# Mutations in an antibody Fv modelled against ketohydroxyglutarate aldolase

The target was ketohydroxyglutarate aldolase from Pseudonocardiaceae.

Target sequence: MDKVVVSVADDSLSQLTAVVAALREAGLEVDDVLEALGMVTGSIAPEALGTLKDVPGVADVERQRVLRLPPS

Starting Fv, with the heavy chain (HC) and light chain (LC) each numbered sequentially: VH: EVKLVESGGGLVKPGGSLKLSCAASGFTFEVHQMSWVRQTADKRLEWVASIDMFNKIGYSGSVKGRFTISRDIARNILYLQMSSLRSEDTAMYYCARRGFSSSALDYWGQGTLVTVSA VL: DVVVTQTPLSLPVSLGDQASISCRSSQSLLDSDGDTLLEWYLQKPGQSPKLLIYKASNRASGVPDRFSGSGSGTDFTLKISRVEAEDLGVYYCFQSFQKPYTFGGGTKLEIK

Predicted starting complex, target first:
Amino acid sequence: MDKVVVSVADDSLSQLTAVVAALREAGLEVDDVLEALGMVTGSIAPEALGTLKDVPGVADVERQRVLRLPPS
Amino acid sequence: EVKLVESGGGLVKPGGSLKLSCAASGFTFEVHQMSWVRQTADKRLEWVASIDMFNKIGYSGSVKGRFTISRDIARNILYLQMSSLRSEDTAMYYCARRGFSSSALDYWGQGTLVTVSA
Amino acid sequence: DVVVTQTPLSLPVSLGDQASISCRSSQSLLDSDGDTLLEWYLQKPGQSPKLLIYKASNRASGVPDRFSGSGSGTDFTLKISRVEAEDLGVYYCFQSFQKPYTFGGGTKLEIK
């Protein structure tokens, strides 16, 4: 599973709940919905990662590598 | 499994009205763009209408102002309200789902026949 | 409106032949994301249409690799490398680039 940050397009922010539901349908395991930032974080199987960019209302998908430096 | 089942077709006189239904299951209905596509006796296909997750609606020019697409999210039903029907509206009406990665009509129902005849 | 024009209207073949179907659009189908929004559908006798190819060249799930789509801009081709009996039916191209979305007129693949 890859950790990702999904940015929601500005014109879709009023419908964020629907965008999150579409992300789940595309295979995203949602960790957090950062409403103030218009972002959704979660995990997805690597083979399904490309599908997230095709979800309506998604502006960008950024992968975060699991084996990067520890947060602390 | 994804399943789409149309109903509500039948025989209607010119100027009449008919409401088609499409029962959907096996996927998250509210987040997929749904479409009606019709096929006339000469086998030509025509996109009729679509509605997306944001309730943005499109119609073909041939039906605009006469047909209304809508959906009931709670019941997973797509509708097509047809009014002012004409003989050229005679067709098999299909319900179809737009997939995310394909951006294409990846599942279709079996269709329901509408016959408009005097 | 975007017009898509299919040729030929009828394509008689022998089993095992290669088949080629052309679709031409009145304008480019390339969107701002770099996707070409041209699709191919097959309708077998007595069935609903089924998706074969999306975004001009990608095979839909379960579609045999003897089917291939190619082309860009305005000119598109569907090829079947070795026709089997289950491939018979009517093939349609479809643009989903601009509303109203439009189908080609269809190509009937049949045994000669």

All structures and outcomes described here were computational predictions, and binding was never measured.

## HC Val31Gly

HC Val31, in CDR-H1, lay against Ala21, Ala22 and Glu25 on a target helix. With glycine in its place, predicted binding was weaker than for the starting design, which remained the parent. The variant could not be placed reliably on the target. Removing the side chain probably took away nonpolar packing against the helix and may also have loosened the loop.

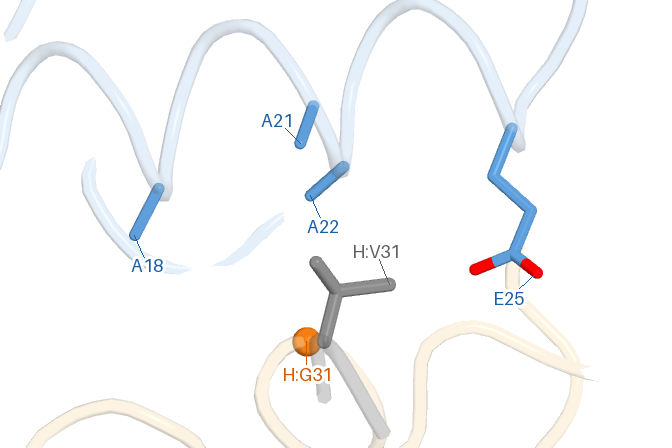
HC Val31Gly, with the old residue in gray, the new one in orange and target Ala18, Ala21, Ala22 and Glu25 in blue. Dashes in these pictures mark polar contacts in a single prediction; only those that persist from model to model count as bonds in the text.

## HC Ser103Phe

HC Ser103, a CDR-H3 residue with no consistent target contact, was mutated to phenylalanine. The calculation disfavored this variant, and it was dropped. No dependable binding geometry emerged to explain the result, although a bulky ring may have been hard to accommodate near target Asp54.

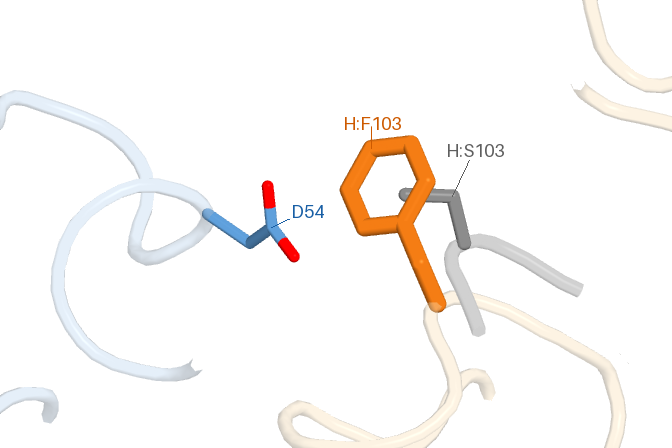
HC Ser103Phe with target Asp54.

## HC Val31Thr

Threonine replaced HC Val31, the residue resting on target Ala21, Ala22 and Glu25. Computed binding went down, and valine was kept. The arrangement of the complex became uncertain. Threonine resembles valine in shape but exchanges a methyl for a hydroxyl, which suggested that this alanine-rich surface needed a nonpolar partner as well as one of suitable size.

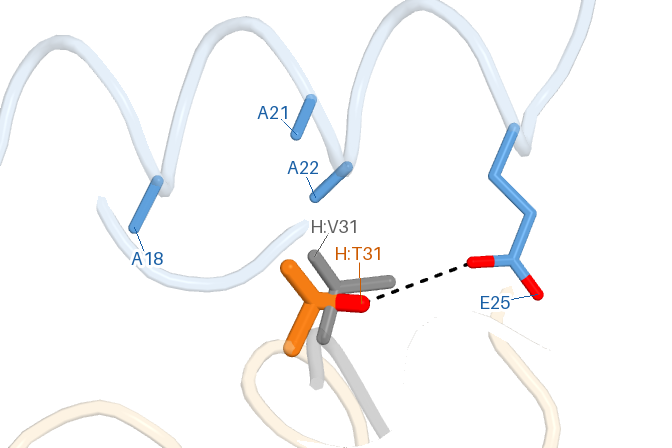
HC Val31Thr with target Ala18, Ala21, Ala22 and Glu25.

## HC Ser102Pro

In CDR-H3, HC Ser102 made no persistent contact with the target and was changed to proline. Predicted binding was stronger, and this variant became the parent. Proline did not engage the target either, but HC Phe100 gained contact with target Val55, and HC Ser103 with target Asp54. The benefit therefore seemed indirect, perhaps arising from a loop shape that presented the neighboring residues better.

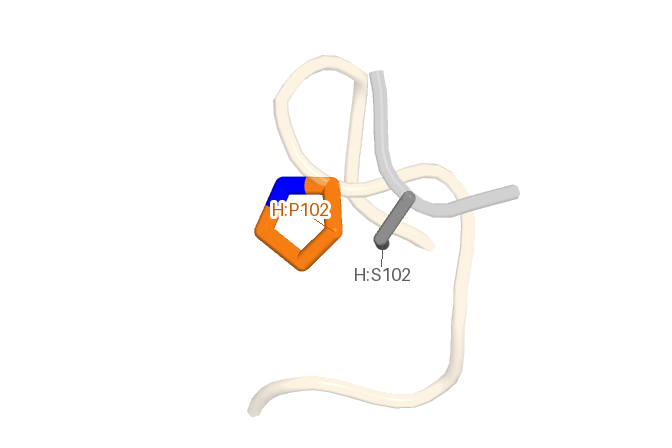
HC Ser102Pro, with the previous binder superimposed on the new pose and no target residue near enough to be shown.

## HC Met53Leu

HC Met53, in CDR-H2, covered a nonpolar patch formed by target Ala18, Val19, Ala22 and Pro56. Substituting leucine left computed binding essentially unchanged, so the parent was retained. Leucine reached only target Ala18 and Pro56, implying that a shorter hydrophobic side chain could serve here without spanning the whole patch.

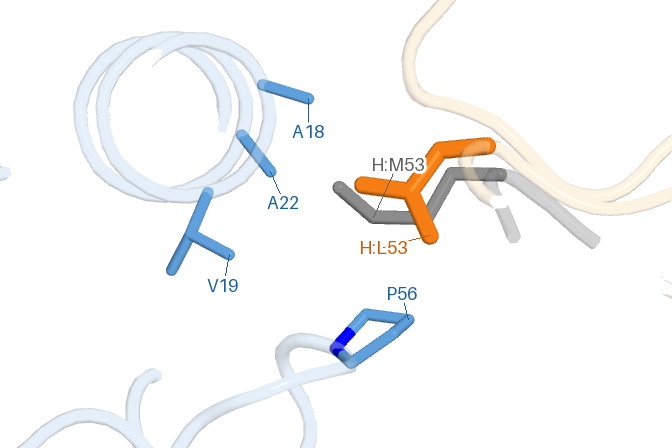
HC Met53Leu with target Ala18, Val19, Ala22 and Pro56.

## HC Phe100Met/Ser103Thr

This variant introduced methionine at HC Phe100, which contacted target Ala22, Glu25, Ala26 and Val55, and threonine at HC Ser103, which contacted target Asp54. The pair was disfavored by the calculation and set aside. Methionine kept most of the ring's partners but traded target Val55 for Pro56, while threonine stayed against target Asp54. Elsewhere, HC Phe54 lost contact with target Val19. A flexible chain may have filled the site less well than a flat ring, but the effects of the two mutations could not be separated.

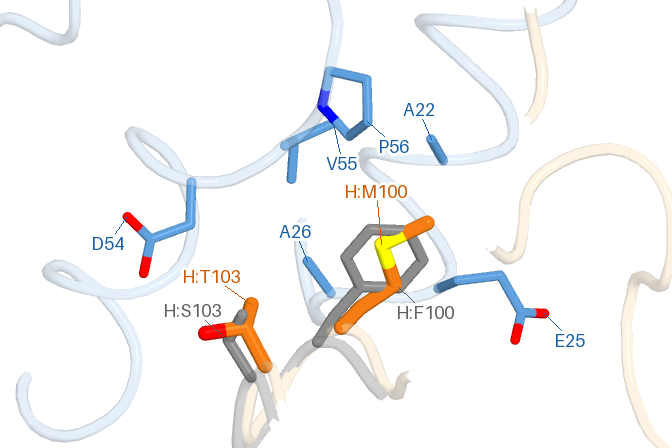
HC Phe100Met/Ser103Thr with target Ala22, Glu25, Ala26, Asp54, Val55 and Pro56.

## HC Thr28Asn/Met53Phe

HC Thr28, in CDR-H1, touched target Glu25 and formed a hydrogen bond with it, while HC Met53 lay over target Ala18, Val19, Ala22 and Pro56. When they became asparagine and phenylalanine, respectively, predicted binding was weaker, and neither mutation was adopted. Asparagine remained against target Glu25 without the hydrogen bond, and phenylalanine had the same partners as methionine. The missing bond was a plausible cause, though the bulk of the new ring could also have contributed.

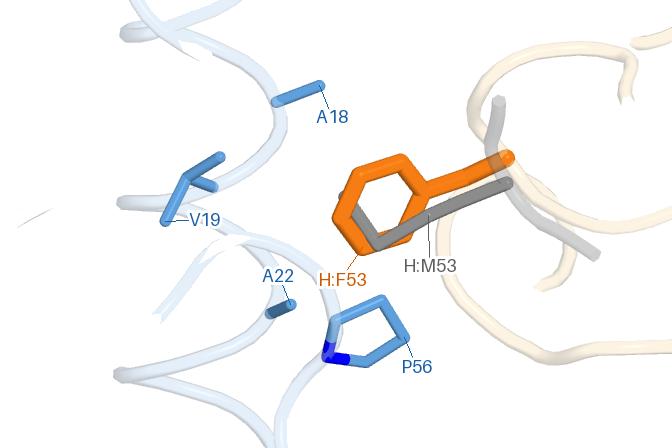
HC Met53Phe with target Ala18, Val19, Ala22 and Pro56.

## HC Phe27Asn/Phe54Pro

HC Phe27, in CDR-H1, only grazed target Glu25, whereas HC Phe54, in CDR-H2, sat against target Gln15, Val19, Pro56 and Gly57. They were mutated to asparagine and proline, respectively. Computed binding went down sharply, and the parent stood. With no reliable model of the complex, the cause remained open. Proline removed an aromatic contact surface and may have distorted CDR-H2, while the loss of HC Phe27 may have deprived CDR-H1 of internal support.

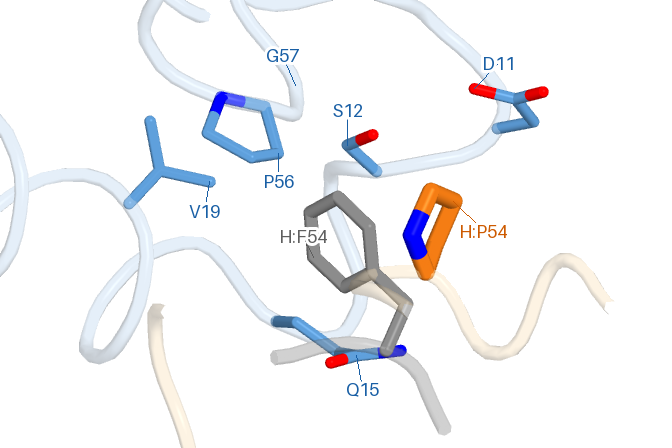
HC Phe54Pro with target Asp11, Ser12, Gln15, Val19, Pro56 and Gly57.

## HC His32Tyr/Ser101Leu

Tyrosine replaced HC His32, which met target Glu25 from CDR-H1, and leucine replaced HC Ser101, which met target Thr51 from CDR-H3. The calculation favored the pair, and both were carried forward. Tyrosine lay against target Glu25 and added a hydrogen bond to it, and leucine kept the contact with target Thr51, although HC Ser103 eased away from target Asp54. A phenolic hydroxyl is a good donor to a carboxylate, and leucine offers more nonpolar surface to a threonine methyl, so either mutation or both could have helped.

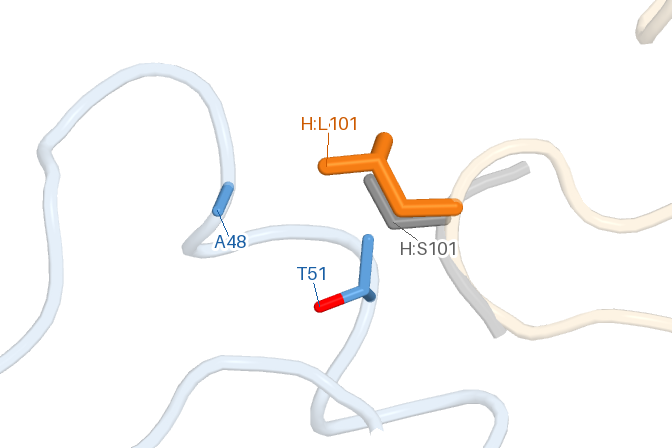
HC Ser101Leu with target Ala48 and Thr51.

## HC Ser103Ala

HC Ser103, now in only marginal contact with target Asp54, was mutated to alanine. Predicted binding was about the same, and serine stayed in the parent. Alanine likewise only brushed the aspartate, suggesting that the serine hydroxyl had contributed little.

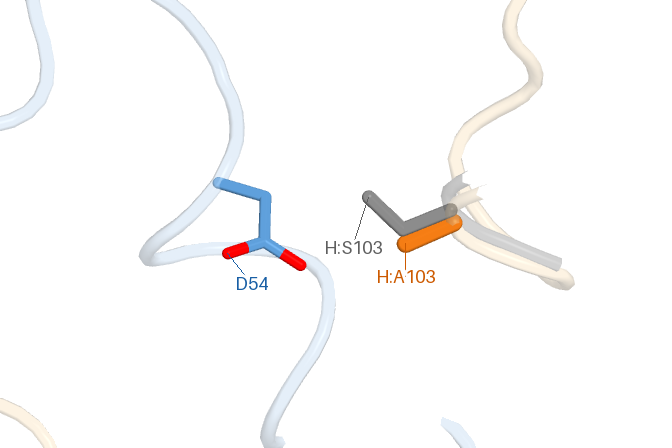
HC Ser103Ala with target Asp54.

## HC Phe54Trp

HC Phe54, which fitted against target Gln15, Val19, Pro56 and Gly57, was enlarged to tryptophan. This variant was strongly disfavored by the calculation and was discarded. The indole gained target Ala18 and lost Gly57 while keeping the other partners. So modest an exchange did not explain the size of the effect, but the larger ring may have fitted poorly between the target's helix and the loop bearing Pro56.

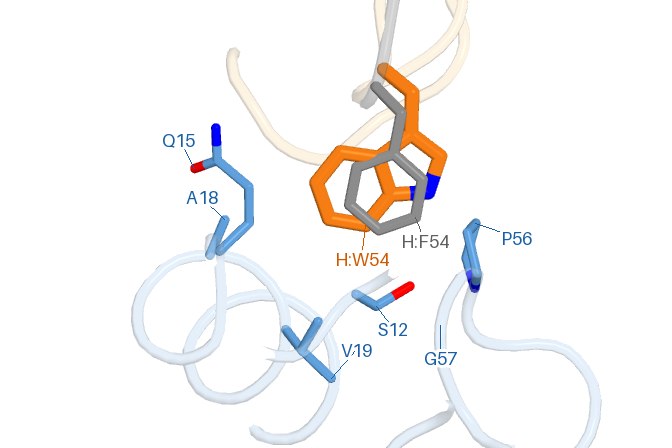
HC Phe54Trp with target Ser12, Gln15, Ala18, Val19, Pro56 and Gly57.

## LC Lys55Leu

LC Lys55, in CDR-L2, formed a salt bridge with target Asp54. On mutation to leucine, computed binding went down, so lysine was retained. Leucine found no lasting partner on the target, and HC Leu101 also lost its contact with target Thr51. The positive charge probably mattered both for pairing with target Asp54 and for offsetting the repulsion from nearby LC Asp35.

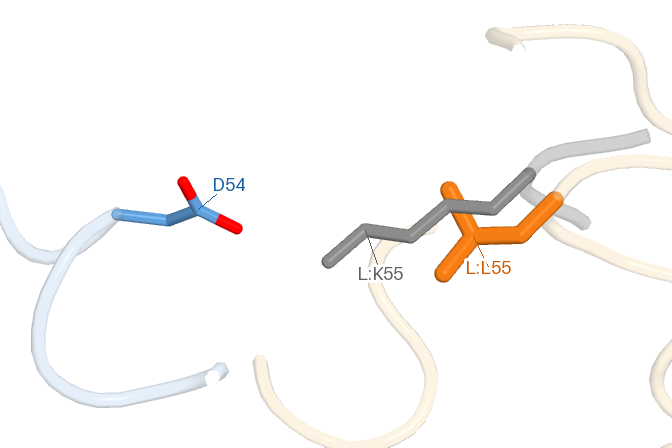
LC Lys55Leu with target Asp54.

## HC Pro102Gly

HC Pro102, which still had no regular target contact, was changed to glycine. Predicted binding was stronger, making this variant the new parent. The glycine backbone formed a hydrogen bond with target Asp54. In addition, HC Thr28 gained a backbone hydrogen bond to target Glu25, and HC Phe100 picked up target Ala22 and Thr51. Glycine has the amide hydrogen that proline lacks and tolerates backbone angles unfavorable to both proline and serine, which may have let the loop settle closer to the target.

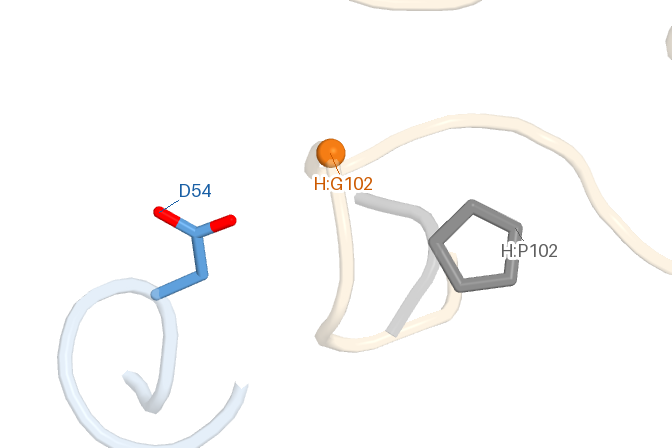
HC Pro102Gly with target Asp54, the previous binder being superimposed on the new pose.

## HC Val31Tyr

Tyrosine was introduced at HC Val31, which still faced target Ala21, Ala22 and Glu25. Predicted binding was much weaker, and the parent was unchanged. Tyrosine touched the same residues, but HC Thr28 lost its packing against target Glu25, and HC Phe100 lost target Ala22 and Thr51. Target Lys53 formed a salt bridge with LC Asp35 while also approaching the like-charged LC Lys55. These scattered changes suggested that the large ring had shifted the whole Fv on the target.

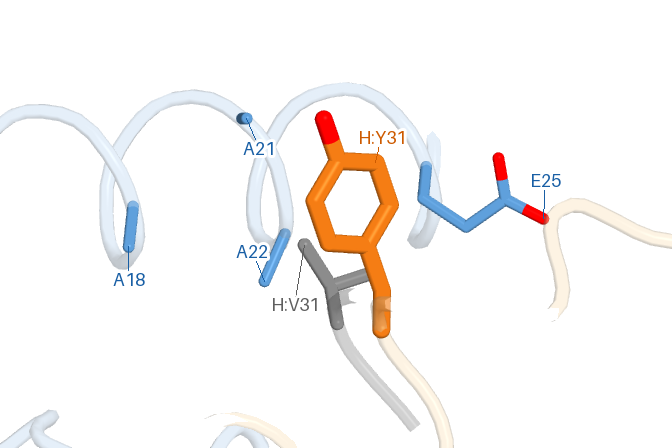
HC Val31Tyr with target Ala18, Ala21, Ala22 and Glu25.

## HC Met53Leu/Ser103Lys

Leucine replaced HC Met53, which spanned target Ala18, Val19, Ala22 and Pro56, and lysine replaced HC Ser103, which scarcely reached target Asp54. Computed binding went up, and the double mutant became the parent. Leucine again contacted only target Ala18 and Pro56, HC Phe54 gained target Ala18, and lysine lay against target Asp54. Because HC Met53Leu alone had been neutral, lysine was the likelier source of the gain, although that comparison involved an earlier parent. Its length and charge should suit the aspartate, but no salt bridge between them was modelled.

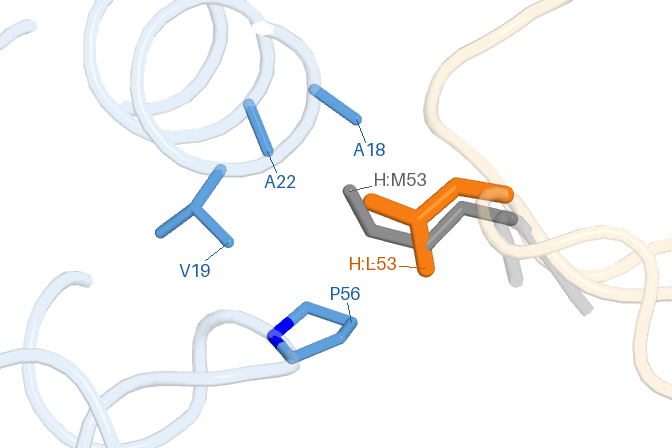
HC Met53Leu with target Ala18, Val19, Ala22 and Pro56.

## HC Phe100Leu

HC Phe100, by now in contact with target Ala22, Glu25, Ala26, Thr51, Val55 and Pro56, was mutated to leucine. The calculation heavily disfavored the change, and phenylalanine was kept. Leucine retained only target Glu25 and Ala26. The ring had apparently bridged that helix and the target segment from Thr51 to Pro56, a gap the smaller, branched side chain did not span.

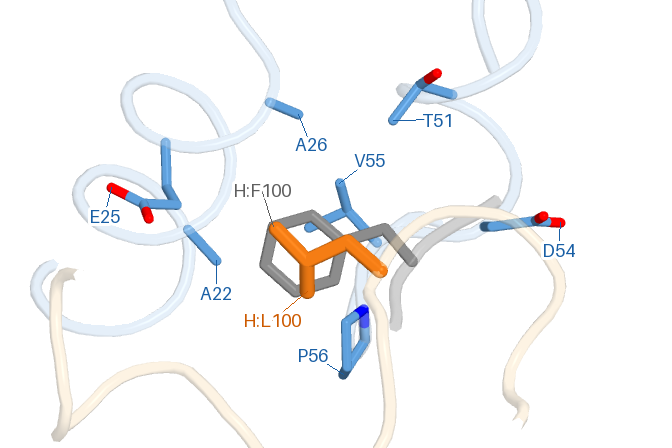
HC Phe100Leu with target Ala22, Glu25, Ala26, Thr51, Asp54, Val55 and Pro56.

## HC His32Tyr/Met53Leu/Ser101Leu/Ser102Gly/Ser103Lys

The best design overall carried these five HC mutations and an unchanged LC. Its predicted binding was far stronger than that of the starting design, and its interface was modelled with confidence.

Final sequence: VH: EVKLVESGGGLVKPGGSLKLSCAASGFTFEVYQMSWVRQTADKRLEWVASIDLFNKIGYSGSVKGRFTISRDIARNILYLQMSSLRSEDTAMYYCARRGFLGKALDYWGQGTLVTVSA VL: DVVVTQTPLSLPVSLGDQASISCRSSQSLLDSDGDTLLEWYLQKPGQSPKLLIYKASNRASGVPDRFSGSGSGTDFTLKISRVEAEDLGVYYCFQSFQKPYTFGGGTKLEIK

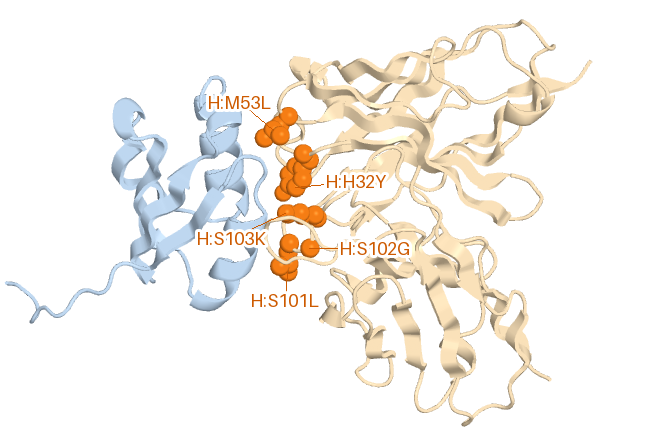
The final complex, with the target in pale blue, the binder in pale orange and the side chains that differ from the starting design as orange spheres.

The predictions favored a closely fitted nonpolar core, with HC Val31 against the target's helical alanines, HC Phe54 between target Val19 and Pro56, and HC Phe100 reaching from target Ala22 to Thr51 and Val55. HC position 53 accepted either methionine or leucine. Around this core, the favored designs supplied partners for two acidic residues. Target Glu25 took hydrogen bonds from HC Thr28 and Tyr32, while target Asp54 was met by LC Lys55, the backbone of HC Gly102 and the side chain of HC Lys103. HC Leu101 covered target Thr51, although it, like HC Tyr32 and Lys103, was only ever introduced alongside another mutation.

The changes to avoid, according to the calculation, were making HC Val31 smaller, more polar or much larger, enlarging HC Phe54 to tryptophan, reducing HC Phe100 to leucine, placing phenylalanine at HC position 103, and replacing the charged LC Lys55 with a nonpolar residue.